Q: The target is a DUF2384 domain-containing protein from Nocardioides, possibly just one domain of it.

Target sequence: MHPYFAAIGPFYDEQGAAHWLGNITPRELERRRDRHQVLAMQTLDGTWLFPAWQLTPDGHVLLPLLPALRALAGLDRWLAGAWLINGHPALDGQSPRQALSGGADPKWIATLALQDQNSMVS

Starting binder sequence: QAKLSKEDRAKIFIKIVFRFYAKRNGIEVSEELEKEFLEFFEKKIKEKFGLSPGDSDSKFSKLLLSGESIKFIKKIFKEFLEERKKKQ

Co-folded model of the target and the binder:
């Protein structure tokens, strides 16, 4: 098992993710994935994986996550996932995931994401 | 799902950042190359910050929380590439 699975998972495959998002069609899931409206990454053999922690019981992606997903859209998908679950100095050691679940301002988290992405690519 | 320590998650993040930079530089990354980079990176942390006996299990996670982590990883990646070029 790739160590990235243990860090970012557990995951749903496409069928599981579509089910939890309210039984949306495969094409609608693809559209949301491509528009960065859901966190997704792809294995080397082309399988799409969706971290389970983002899915709320009411059939949605955690709404505060969406601005960060948009901010991270230019970054490698596995790196975006890793960024979201690692402790961050601006968040007193909380991960962006933890901070968003705890009510942190989604715009502030998206700003951190853009700053870190710019530092990586510049 | 296995429980990962903060240090294990930090190592994985650094490996993913390494893969990101390697891909941008046209370098194919094996598990062996990731290990070489991580060992090189650990040496650089020791040189920059020194080590006390209690820091060995948290050095990567402490770096990530320092506020300088991205700049440091980027610098060490460049140094790693230069060392590989000199030896090839």

All structures and outcomes here are unverified predictions from a structural model, not measurements.

The first trial is the binder mutation K74R. True or false: the variant and the starting design, our reference, are predicted to bind about equally?

A: False; the variant is predicted to bind far worse. K74, in the binder's fourth helix, hydrogen-bonds to the backbone of target S119 and S122. With arginine, the model cannot place the binder confidently. The charge is preserved, so lysine's reach and compact tip may be what matter.

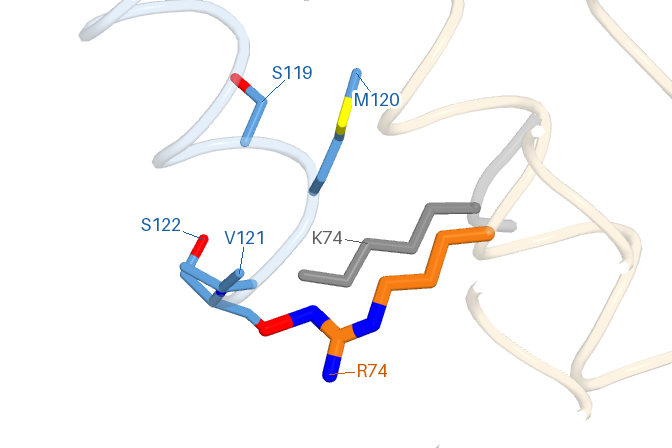
K74R near target S119, M120, V121 and S122, with the old side chain gray, the new one orange and target residues blue. In every panel, a dashed line is a polar contact in that particular model; a bond that most other predictions lack is treated as absent in the text.

Q: Can K74L be regarded as beneficial for predicted binding?

A: No, it is strongly detrimental, again leaving no reliable pose. Leucine's side chain cannot donate the hydrogen bonds that lysine makes. Taken with arginine, this suggests a site that needs a donor of particular geometry. K74 stays.

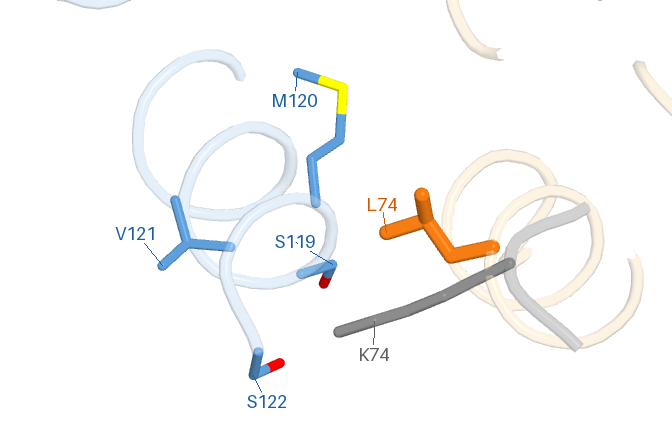
K74L beside target residues S119 to S122.

Q: Does R24S hurt the binder's predicted binding?

A: Yes, severely. R24, in the first helix, only grazes target V121, yet the serine variant has no convincing placement on the target. So faint a contact does not explain the loss.

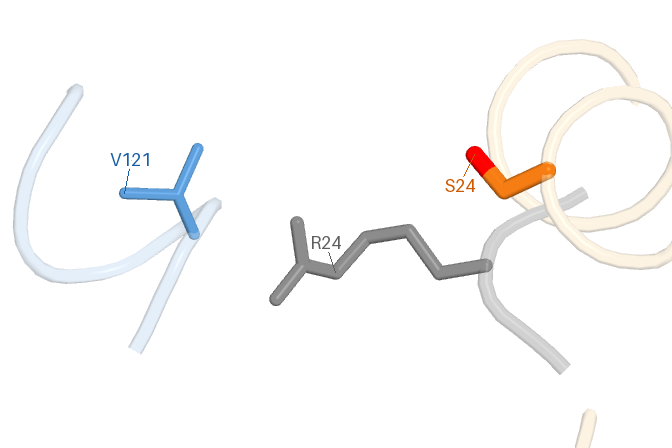
R24S with target V121.

Q: Claim: the A10T variant and the reference should bind about equally. True or false?

A: False; the variant is expected to bind much worse. A10, in the first helix, just brushes target N86, and threonine leaves the complex without a dependable pose. Its branched side chain may crowd this spot or suit the helix less well than alanine.

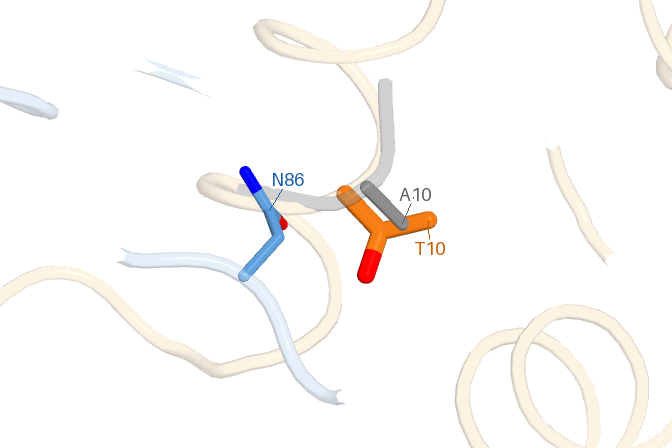
A10T with target N86.

Q: Can Y21L be considered beneficial for engaging the target?

A: Yes, it is predicted to be beneficial. In the first helix, Y21 rests against target M120 and hydrogen-bonds to its backbone, while leucine loses that bond and hardly reaches M120. The contacts do not account for the gain, though a smaller side chain might let its neighbors settle better. Y21L becomes the reference.

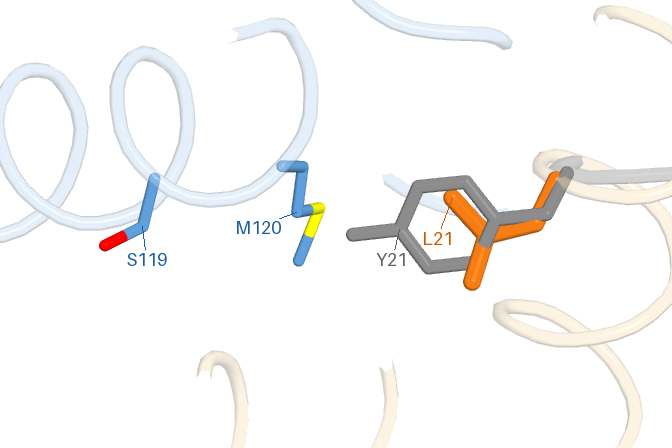
Y21L near target S119 and M120.

Q: Does I16L hurt binding in the model?

A: No, it helps greatly. Both side chains pack from the first helix against target Y4, W78 and L79. Elsewhere, binder L64 gains contact with target N86, while binder I12 loses target A7, binder F13 loses N86, and binder R19 loses its hydrogen bond to Y4. Leucine branches farther from the backbone, which plausibly suits both the helix and this hydrophobic patch. The reference now carries I16L/Y21L.

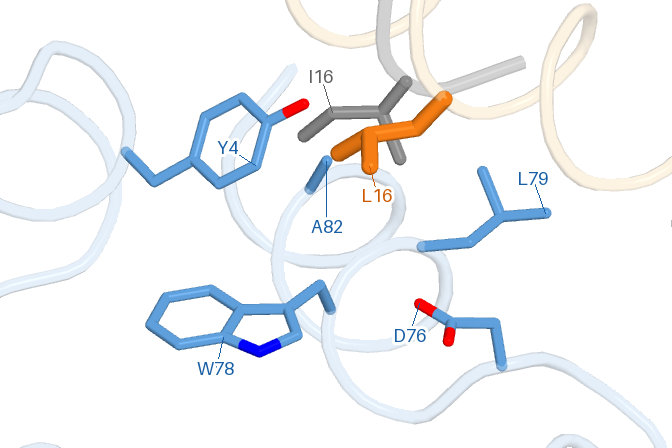
I16L among target Y4, D76, W78, L79 and A82.

Q: True or false: the R9K variant and the reference are predicted to bind about equally?

A: True, about equally. Either residue, in the first helix, leans on target I85 and hydrogen-bonds through its own backbone to target N86. That bond needs no particular side chain, and both offer a long hydrocarbon stem for packing. The reference keeps R9.

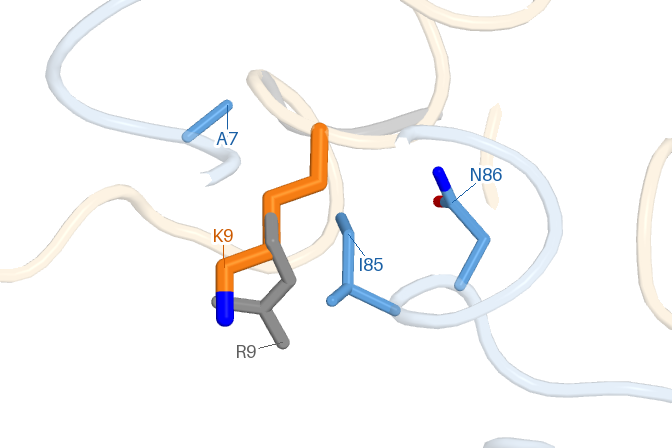
R9K near target A7, I85 and N86.

Q: Can I70M be regarded as beneficial?

A: No, it is predicted to be inconsequential. Methionine, like isoleucine, packs from the fourth helix against target D116, S119 and M120. Binder V17 gains contact with M120 as binder F13 loses it, and binder K74 drops its bond to the S119 backbone. Either hydrophobic shape seems adequate, and I70 stays.

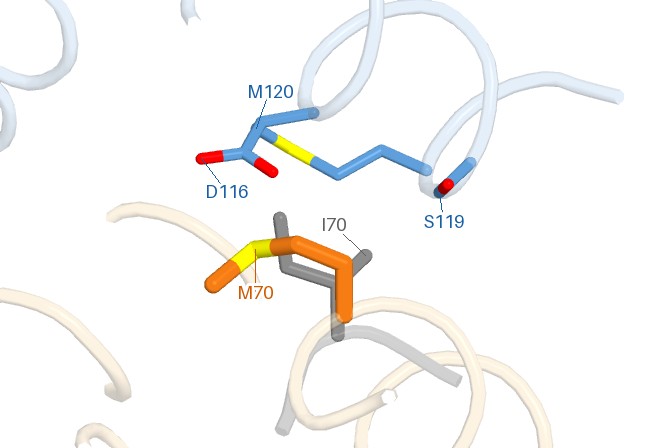
I70M against target D116, S119 and M120.

Q: Does I12V hurt predicted binding?

A: No, it is essentially unchanged. I12, in the first helix, touches target P3 and Y4; valine keeps Y4 and trades P3 for A7. This helical surface apparently accepts a slightly smaller nonpolar group. I12 is retained.

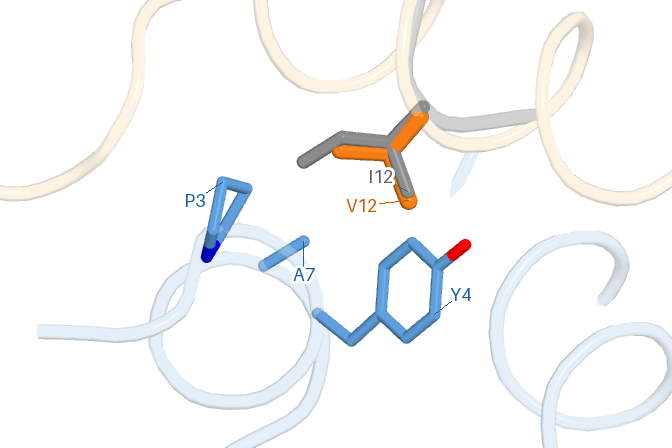
I12V beside target P3, Y4 and A7.

Q: Claim: the F13Y variant and the reference bind about equally in the model. True or false?

A: False; the variant is predicted to bind far worse. F13, in the first helix, nestles against target L79, A82, W83 and M120. Tyrosine keeps the first three but exchanges M120 for N86. Binder R9 and A10 lose their backbone hydrogen bonds to N86, and binder I12 loses target P3. New contacts from binder R19 to target Y4 and binder L21 to M120 do not compensate. The added hydroxyl probably fits this hydrophobic site poorly and shifts the helix.

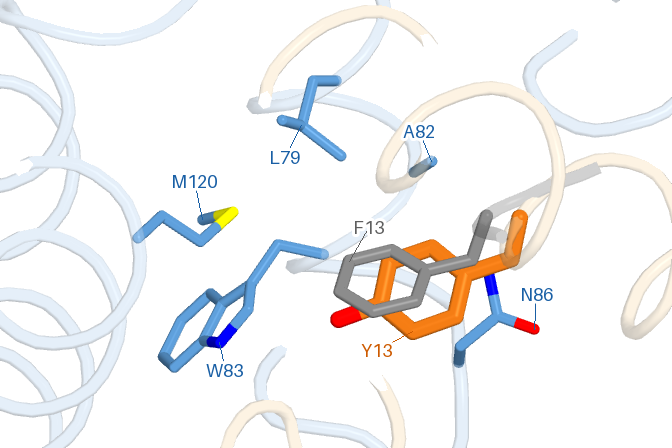
F13Y among target L79, A82, W83, N86 and M120.

Q: Can L16D be counted as beneficial for predicted binding?

A: No, it is highly detrimental. Leucine's packing against target Y4, W78 and L79 gives way to no trustworthy pose at all. Burying a charge among those side chains is likely costly, and nearby target D76 may repel it. Leucine remains the best of the three residues seen here.

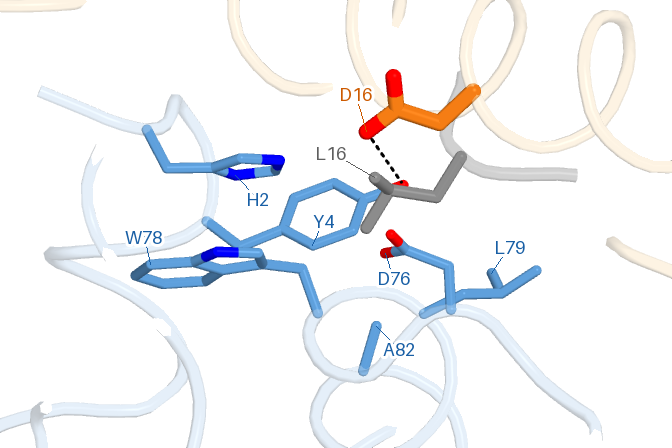
L16D near target H2, Y4, D76, W78, L79 and A82.

Q: Does K6A hurt the binder's expected binding?

A: No, it makes practically no difference. Lysine and alanine at this first-helix position both have only marginal contact with target N86, so the long, charged side chain seems to add little. The reference keeps K6.

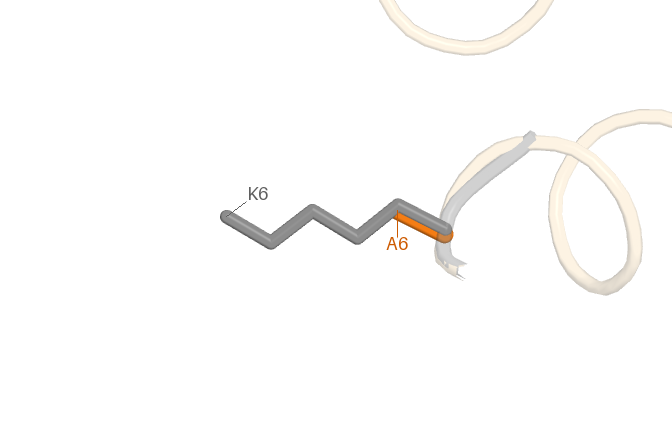
K6A, with no target residue close enough to be drawn.

Q: True or false: the L4T variant and the reference should bind about equally?

A: False; the variant is predicted to bind much worse. L4, in the binder's opening loop, covers target A6 and A7, whereas threonine makes no lasting contact. Binder F13 moves from target M120 to N86, binder L64 loses N86 and binder L65 loses target G87, although binder L21 gains M120. Leucine may be a hydrophobic anchor that steadies the wider interface.

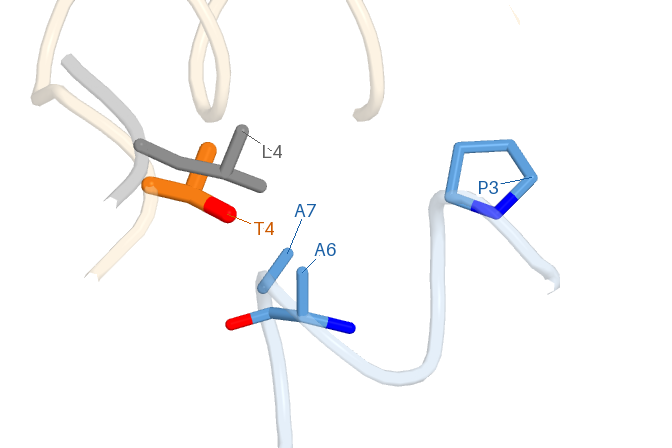
L4T near target P3, A6 and A7.

Q: Can L4Q be regarded as beneficial in the model?

A: No, it is detrimental, though less so than threonine. Glutamine also fails to hold target A6 and A7. Binder R9 picks up A7, while binder K74 stops packing against target M120. Both polar replacements lose the same contacts, suggesting that these alanines want a nonpolar partner. L4 stays.

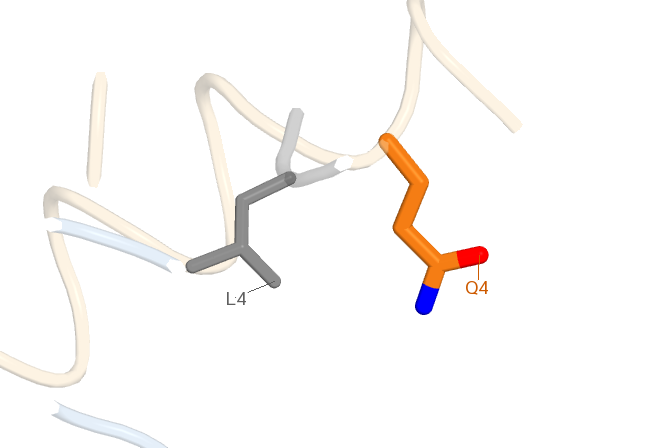
L4Q, with the old binder laid onto the new pose and no target residue close enough to be drawn.

Q: Does L65K hurt predicted binding?

A: Yes, it does. L65, in the third helix, lies against G87 and H88 in a target loop. Lysine gives up both and touches target G93 instead. A flexible, charged side chain probably covers this loop less well, so leucine is kept.

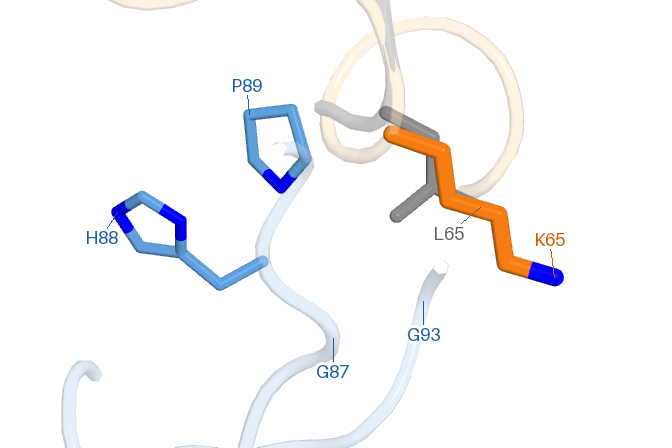
L65K beside target G87, H88, P89 and G93.

Q: Claim: the F20M variant and the reference are expected to bind about equally. True or false?

A: False; the variant is predicted to bind worse. From the first helix, F20 spans target L75, L79, M120 and V121, while methionine reaches only L79 and M120. Hydrophobicity alone seems insufficient, with the ring's breadth needed to bridge the patch. F20 stays.

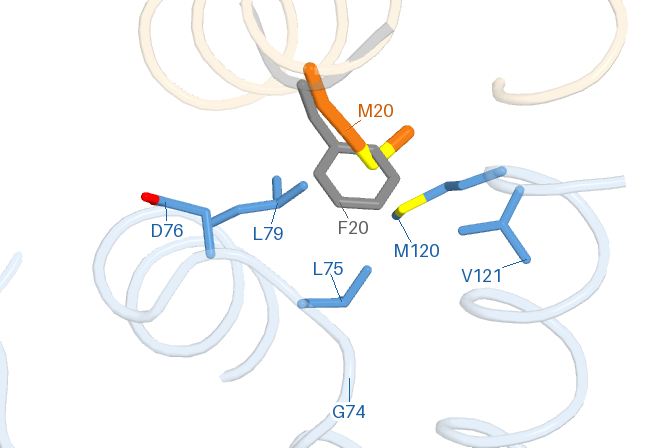
F20M among target G74, L75, D76, L79, M120 and V121.

Q: Can A10K be considered beneficial for predicted binding?

A: No, it is strongly detrimental. Lysine preserves alanine's backbone hydrogen bond to target N86 and adds one to the backbone of target G87. However, binder L64 loses N86, binder L65 loses G87, and binder F13 shifts from target M120 to N86. Given the threonine result, there may be little room for anything larger than alanine.

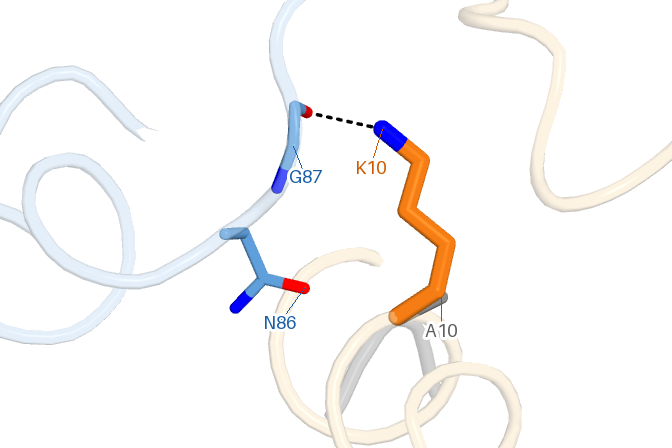
A10K with target N86 and G87.

Q: Which design is best overall?

A: The I16L/Y21L variant. It is predicted to bind far better than the starting design, with a confidently modelled interface.

Final binder sequence: QAKLSKEDRAKIFIKLVFRFLAKRNGIEVSEELEKEFLEFFEKKIKEKFGLSPGDSDSKFSKLLLSGESIKFIKKIFKEFLEERKKKQ

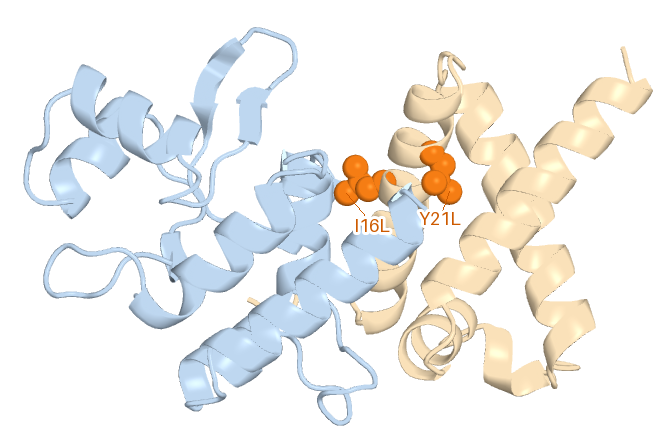
The whole final complex, with the target pale blue, the binder pale orange and the side chains that differ from the start as orange spheres.

Q: What does this target want from a binder?

A: The predictions favor a hydrophobic first-helix face: F13 against target L79, A82, W83 and M120; L16 against target Y4, W78 and L79; and F20 bridging target L75, L79, M120 and V121. Binder position 21 does better with leucine than tyrosine. Around this core, binder L4 covers target A6 and A7, and binder L64 and L65 cover the target's N86 to H88 loop.

Polar contacts hold the edges. The backbones of binder R9 and a small A10 bond to target N86. Binder K74 bonds to target S119 and S122, and binder R24, in the final design, to the backbone of target V121. There is some latitude at binder positions 6, 9, 12 and 70, which accept alanine, lysine, valine and methionine respectively.

The predictions argue against polar or charged side chains at binder positions 4, 16 and 65, a hydroxyl on the ring at 13, extra bulk at 10, and giving up F20, R24 or K74. Even a conservative swap can be costly here, and an added hydrogen bond need not make up for lost packing.